The binder covered a stretch of an SMI1/KNR4 family protein from Micromonospora made largely of loops and strands. This surface mixed several aspartates with two tryptophans, an isoleucine and a run of glycine, threonine and serine residues.

Target sequence: MNPAGWRQVLLSDDAYALRPPSSVAAVAQVESLLGVGLPADLRALYLATDGVFDKTGQWFVCWPLDEVIKRNQEAWAQEAEGRRQLLGFGDDGTGSPFCVSTSASGHVFIWDPIDAVAYPLATNLADFWRGWHAGTLKT

Starting minibinder sequence: MSRERRARRQLLRIVKKHFQGLRAHRYQIRQIMSSDYEEMLEEVRRFAEENPDLSEEIKAELREFLERNR

Predicted structure:
Amino acid sequence: MNPAGWRQVLLSDDAYALRPPSSVAAVAQVESLLGVGLPADLRALYLATDGVFDKTGQWFVCWPLDEVIKRNQEAWAQEAEGRRQLLGFGDDGTGSPFCVSTSASGHVFIWDPIDAVAYPLATNLADFWRGWHAGTLKT
Amino acid sequence: MSRERRARRQLLRIVKKHFQGLRAHRYQIRQIMSSDYEEMLEEVRRFAEENPDLSEEIKAELREFLERNR
């Protein structure tokens, strides 16, 4: 999904406040600092917005890029097995991060910080957002 | 495995199961989940008592959680 498509989907629901788009340079900086490539759909999401804020619950469902850097550096420094293969990009409001694989797969996971294990949520980011919006994801 | 880890897992299951009924309380839930164990238990008790908008099912599950971890 391209950035315009993402904005259309996210703004069709008045539940979210969107931060201004990230620049191409800001996305490239994140990829360089973390040593990862963002999957194409996630890159397009950040080119549409630097964070998706849930107005009802008052948290970022998708984190601003500066939080993506900080939170993944912190998580990877803890050296939890399996977490280093994941890039967190948001959370479900309980501290369980939504992640994609650092191997550029489009699959979306949730990380269980208590058991230190990942569970699959969706096969791609578009299906993730549809499930999240509909409340049908099993987080 | 410790009692604390088991309790945190139980609470996490409740808050995830009831995402929609708890959506308006995500800020407080984040604070509760990050608290030290004894403080977490007290905050759950206050949360259940001080939020009349919570469904009876959610309140019952939170009270059961507190009983199990008394």

All structures and effects described here came from computer prediction, and none was confirmed by experiment.

The starting binder used two helices. Along the first, Arg5 and Arg9 paired with the target's Asp115, Lys16 with its Asp92 and Arg23 with its Asp54, while Phe19 rested on its Trp59 and Trp132. From the second, Arg26 lay across the target's Gly57, Trp59 and Gly93. This design was the initial reference, meaning the best so far, on which each new design was built and against which it was judged.

With S35L in place, the binder was predicted to outbind the reference. Position 35 sat in a binder loop and made no lasting contact as either serine or leucine, so any benefit was presumably indirect. Elsewhere, the binder's Lys16 and Phe19 gained packing on the target's Thr94, while its Leu12 and Val15 drew away from that residue. S35L was carried forward.

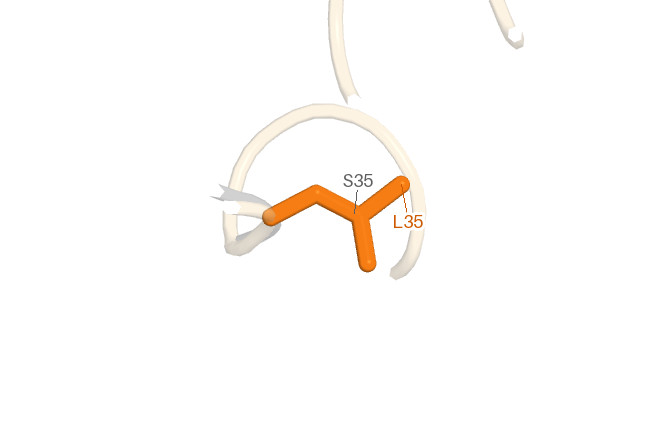
S35L, with the old binder overlaid on the new pose and no target residue near enough to draw; close-ups show old side chains in gray, new ones in orange and target residues in blue. These views use one predicted model apiece and draw its polar contacts as dashes; only those that persist from model to model count as bonds in the text.

With F19R/Q28R, the binder appeared in the model to bind much less tightly. In the first helix, Phe19 had packed on the target's Trp59, Gly93 and Thr94, whereas arginine reached only Trp132. Position 28, in the second helix, made no stable contact before or after. The lost aromatic packing was a plausible cause, though this design could not separate the two mutations.

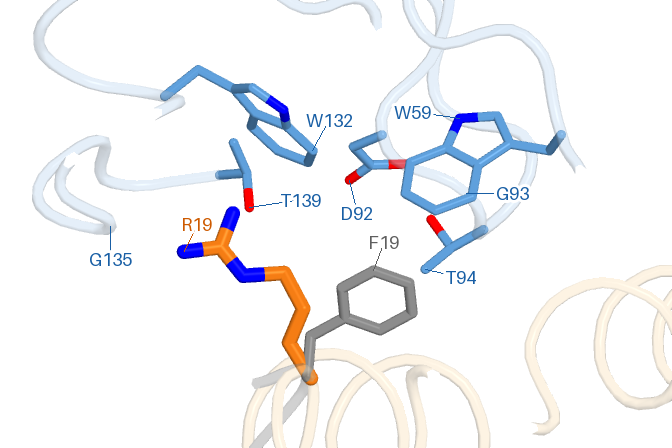
F19R among target residues including Trp59, Gly93, Thr94 and Trp132.

The L12Q/R23Y form was predicted to grip the target far less tightly, and it could not be placed reliably. Both positions lay in the first helix, where Leu12 had grazed the target's Thr94 and Ile114, and Arg23 had packed on its Thr56 and Trp59 while pairing with Asp54. Tyrosine cannot form that salt bridge, and glutamine put a polar group beside a hydrophobic side chain. Either might have contributed.

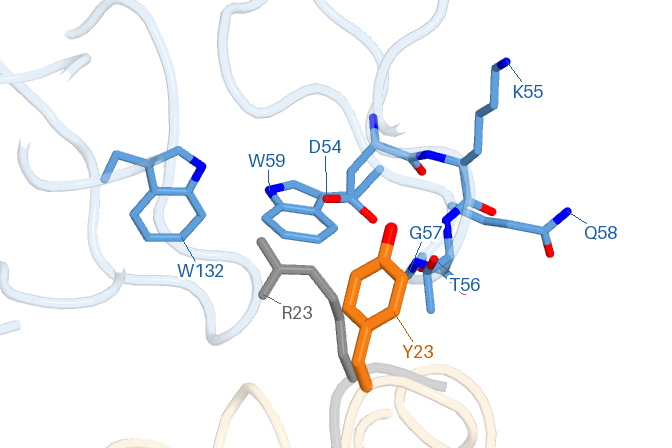
R23Y overlaid on the earlier design's pose, near the target's Asp54, Thr56 and Trp59.

The modeled complex suggested that F19R alone greatly loosened binding. Arginine again traded packing on the target's Trp59, Gly93 and Thr94 for contact with Trp132, and the binder's Arg23 lost its hold on Trp59. A new salt bridge from the binder's Arg30 to the target's Asp91 did not compensate. On this reference, then, F19R was enough to do the damage without Q28R.

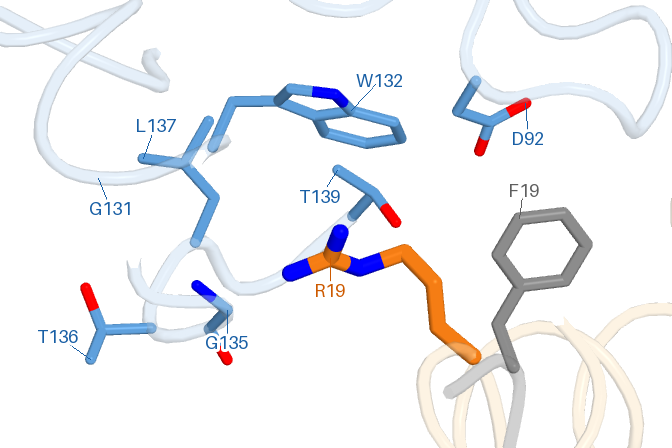
F19R near target residues including Asp92, Trp132, Leu137 and Thr139.

Against the reference, K16T/R26Y was predicted to leave a far poorer binder, with no dependable binding mode. Lys16 had paired with the target's Asp92 and hydrogen-bonded to Ser96 and the Thr139 backbone. Arg26 had hydrogen-bonded to the backbone of the target's Gly57, Gln58 and Gly93. Threonine lacks lysine's reach and charge, and tyrosine is stiffer than arginine, so either site could have been responsible.

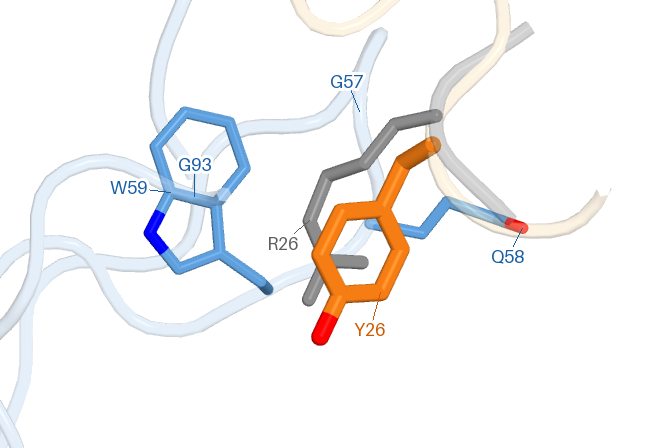
R26Y overlaid on the earlier design's pose, beside the target's Gly57, Gln58, Trp59 and Gly93.

With R5F in place, the binder was predicted to underperform the reference by a wide margin. Near the start of the first helix, Arg5 had formed a salt bridge with the target's Asp115 and a hydrogen bond to the Ile114 backbone. Phenylalanine only packed on Ile114, and the binder's Arg9 also lost a salt bridge to the target's Asp112. Hydrophobic contact seemed a poor exchange for polar bonds at this acidic edge.

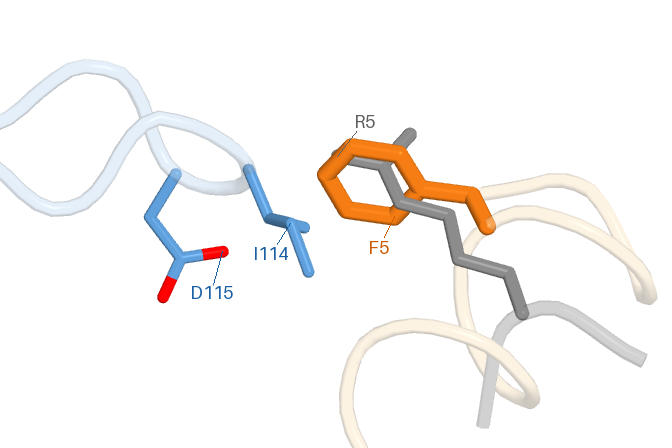
R5F beside the target's Ile114 and Asp115.

With A24I/R26D, the binder was expected to bind much less tightly, and its placement became uncertain. Ala24, in the loop between the first two helices, had only brushed the target's Thr56, and isoleucine added branched bulk there. Aspartate at 26 is short and negative, so it probably could neither cover the target's Trp59 nor sit comfortably by the backbone carbonyls that had accepted arginine's hydrogen bonds. Neither mutation was isolated.

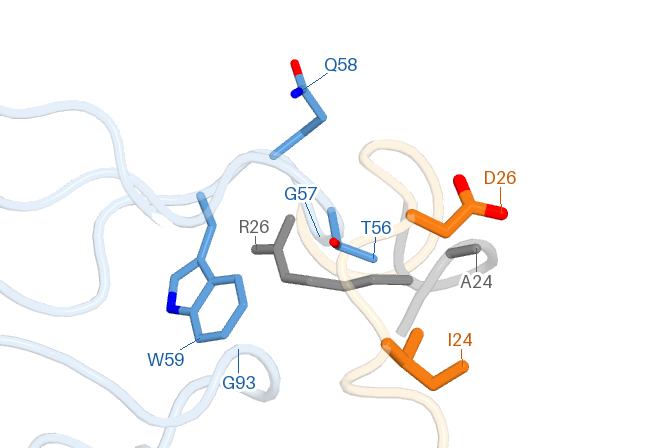
R26D and A24I near the target's Thr56, Gly57, Gln58, Trp59 and Gly93.

The Q20N form gripped the target far less tightly in the prediction. Neither amide made a persistent contact from this first-helix position. The binder's Phe19 slipped off the target's Gly93 and Thr94, and its Arg23 off Trp59, while its Leu12 and Val15 gained packing on Thr94. Asparagine suits helices less well than glutamine, which may have mattered, but the contacts did not explain so large a drop.

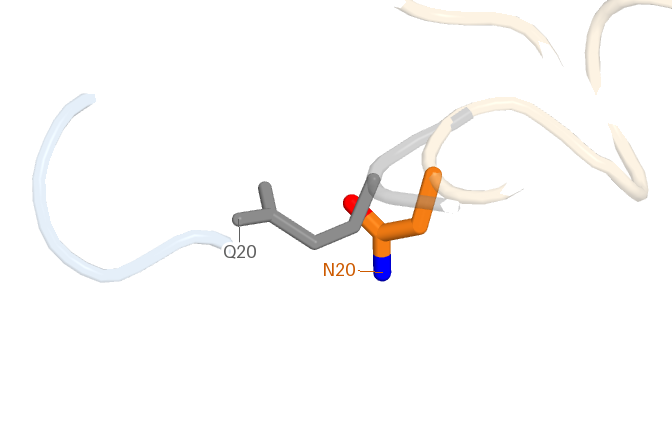
Q20N, with no target residue near enough to draw.

The modeling suggested that A24P sharply loosened binding, leaving no trustworthy arrangement of the two chains. Alanine's glancing contact with the target's Thr56 offered little to lose. More likely, proline, which restricts the backbone and lacks an amide hydrogen, disturbed the turn that positioned the binder's Arg23 and Arg26.

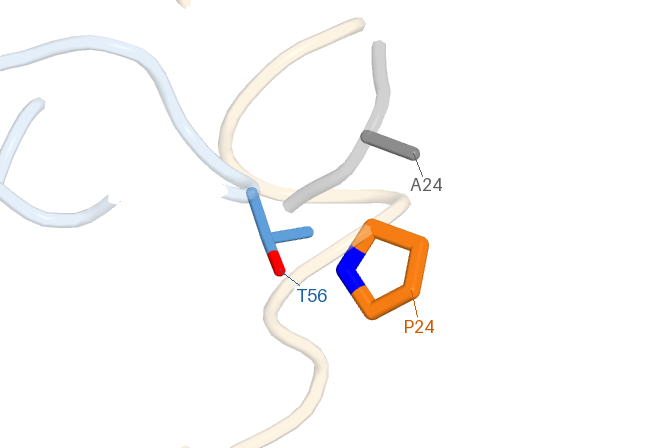
A24P beside the target's Thr56.

Against the reference, L12Y was predicted to make a much poorer binder, and no reliable complex emerged. Leu12 had made only light contact with the target's Thr94 and Ile114, which might have suggested room to fill. The result implied instead that a large, rigid ring could not be accommodated there.

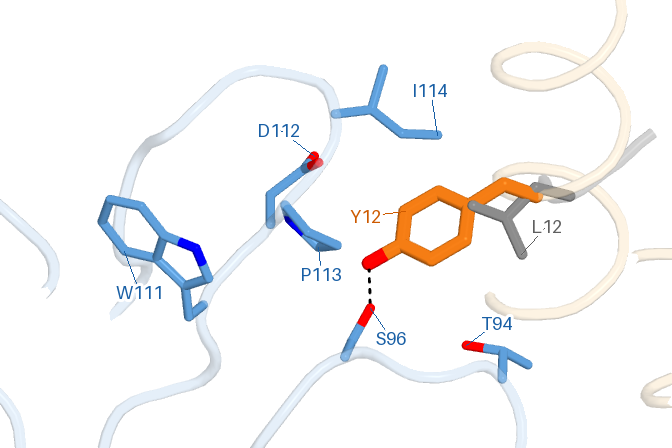
L12Y among target residues including Thr94, Ser96, Pro113 and Ile114.

With K16R in place, the binder was predicted to fall far short of the reference and lacked a well-defined position on the target. The positive charge survived, but lysine's compact tip had engaged the target's Asp92, Ser96 and Thr139 at once. Arginine's broad, flat end probably did not fit that arrangement, making an apparently conservative mutation costly.

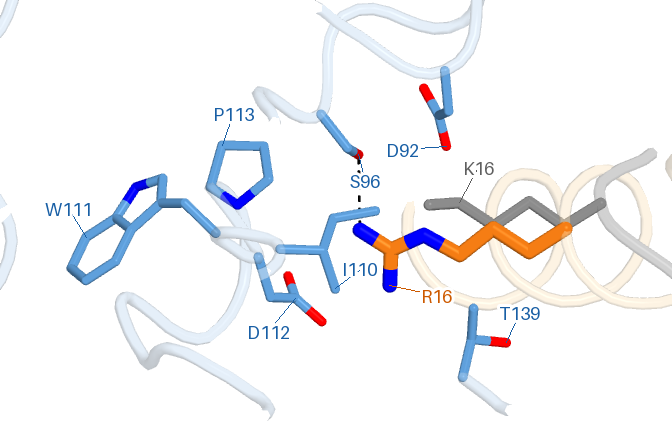
K16R among target residues including Asp92, Ser96 and Thr139.

With R9E/L12E, predicted binding was much weaker, and the binder could not be positioned with confidence. Arg9 had packed on the target's Ile114 and formed salt bridges with Asp112 and Asp115. Reversing its charge and adding another carboxylate one helical turn away probably caused repulsion from this acidic patch, although each mutation's share was unknown.

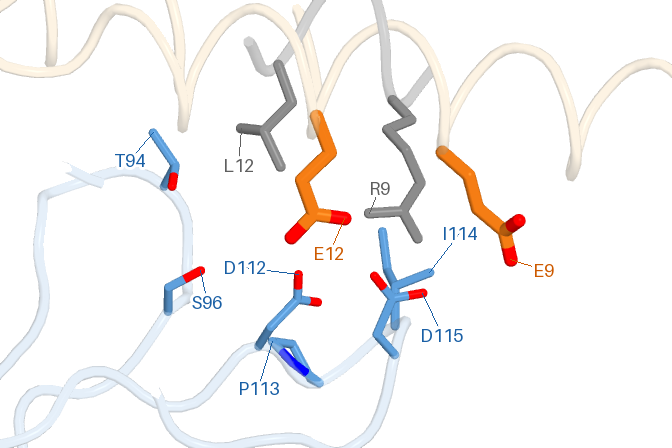
R9E and L12E near the target's Thr94, Asp112, Ile114 and Asp115.

The L12F/R13K form was expected to grip far less tightly, and its binding mode was unresolved. Arg13, in the first helix, had merely skimmed the target's Thr139, and lysine kept its charge. Phenylalanine near the target's Thr94 and Ile114 was the likelier problem, given the result with tyrosine, but it was not tested alone.

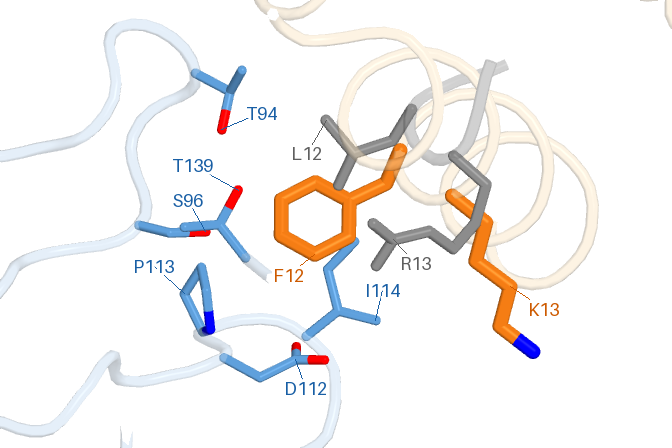
L12F and R13K near target residues including Thr94, Ile114 and Thr139.

The modeled complex suggested that R8L/R26M tightened binding. In the first helix, Arg8 had made no sustained contact, whereas leucine packed on the target's Ile114. Methionine gave up Arg26's backbone hydrogen bonds but still covered the target's Gly57, Trp59 and Gly93, suggesting that a long, flexible chain could serve there without a charge. The binder's Phe19 regained the target's Trp132 and its Arg23 hydrogen-bonded to the target's Tyr16, while Arg5 and Arg9 each lost a salt bridge. Neither mutation could be credited alone, and both entered the reference.

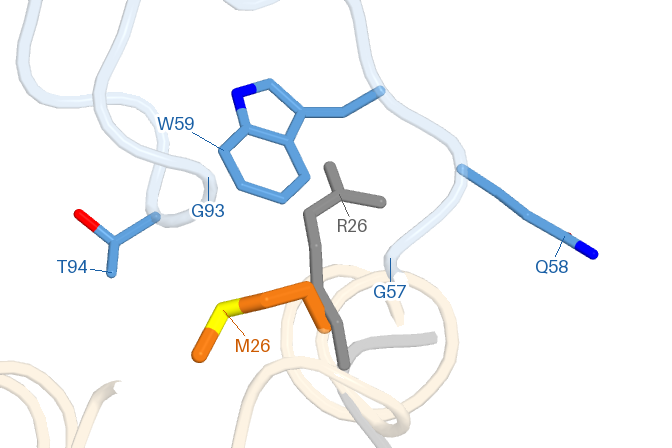
R26M beside the target's Gly57, Gln58, Trp59, Gly93 and Thr94.

Against this new reference, L12V/F19R was predicted to give a better binder. Valine kept leucine's packing on the target's Thr94. Arg19 lost phenylalanine's contact with the target's Trp59 but retained Trp132, and now hydrogen-bonded to Thr139 and the Leu137 backbone, which it had not done in either earlier design. The smaller residue at 12, the inherited R8L/R26M or both may have let the helix settle where arginine could find these partners. Both mutations were kept.

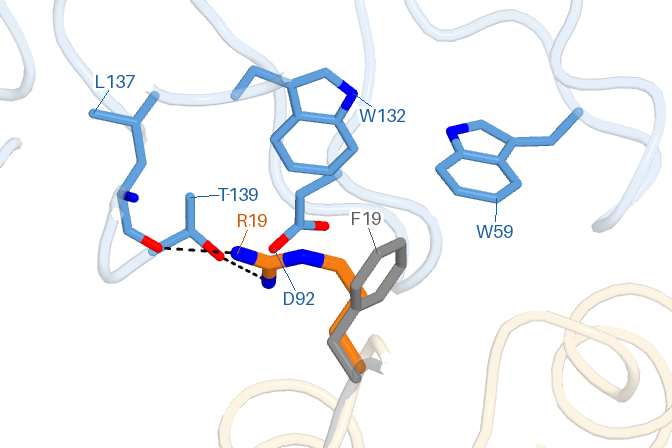
F19R near the target's Trp59, Asp92, Trp132, Leu137 and Thr139.

With M26H in place, the binder was predicted to underperform the reference. Histidine still packed on the target's Trp59 but lost Gly57 and Gly93. Its short, rigid side chain apparently could not span the patch as methionine and arginine had, and Met26 stayed.

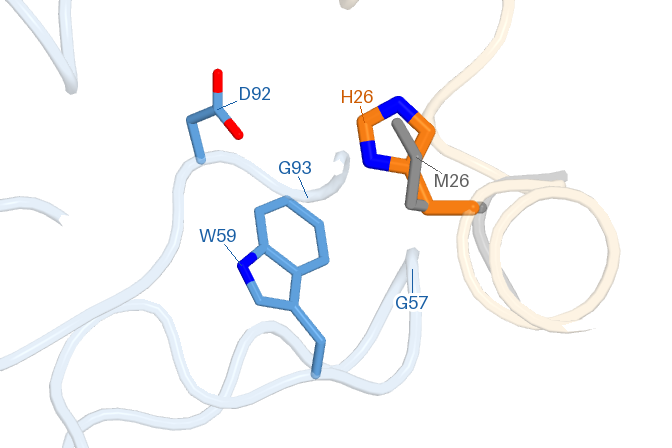
M26H beside the target's Gly57, Trp59, Asp92 and Gly93.

The best design overall carried R8L/L12V/F19R/R26M/S35L. It was predicted to bind far better than the starting binder, through a confidently modeled interface.

Final sequence: MSRERRALRQLVRIVKKHRQGLRAHMYQIRQIMSLDYEEMLEEVRRFAEENPDLSEEIKAELREFLERNR

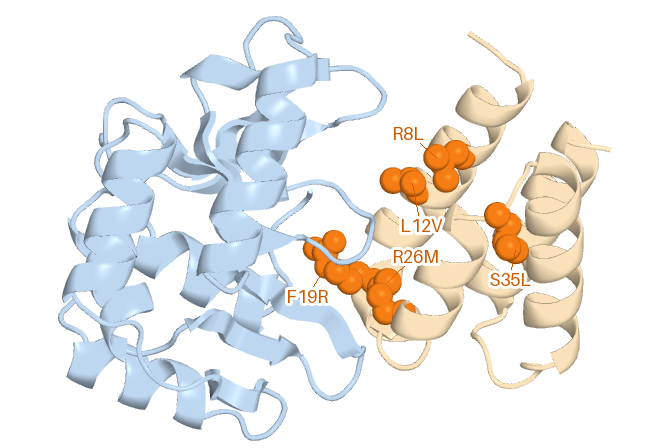
The whole final complex, with the target in pale blue, the binder in pale orange and the side chains that differ from the start as orange spheres.

The predictions favored a binder that met this target's aspartates with positive charge and its hydrophobic patches with modest aliphatic side chains. Around the target's Ile114 and Asp115, that meant arginines at binder positions 5 and 9, with leucine at 8. Position 16 called specifically for lysine to engage the target's Asp92, Ser96 and Thr139, while Arg23 and Arg30 paired with its Asp54 and Asp91. Position 12 suited valine or leucine against the target's Thr94, and position 26 a long, flexible chain such as methionine across its Gly57, Trp59 and Gly93. Arginine at 19, against the target's Trp132, was favored only alongside Val12, Leu8 and Met26.

The predictions argued against aromatic rings at binder positions 5 and 12, arginine at 16, histidine at 26 and proline at 24. Acidic residues at 9, 12 and 26 also fared badly, though only in paired mutations. Even positions off the interface mattered, with leucine favored at 35 and glutamine preferred to asparagine at 20.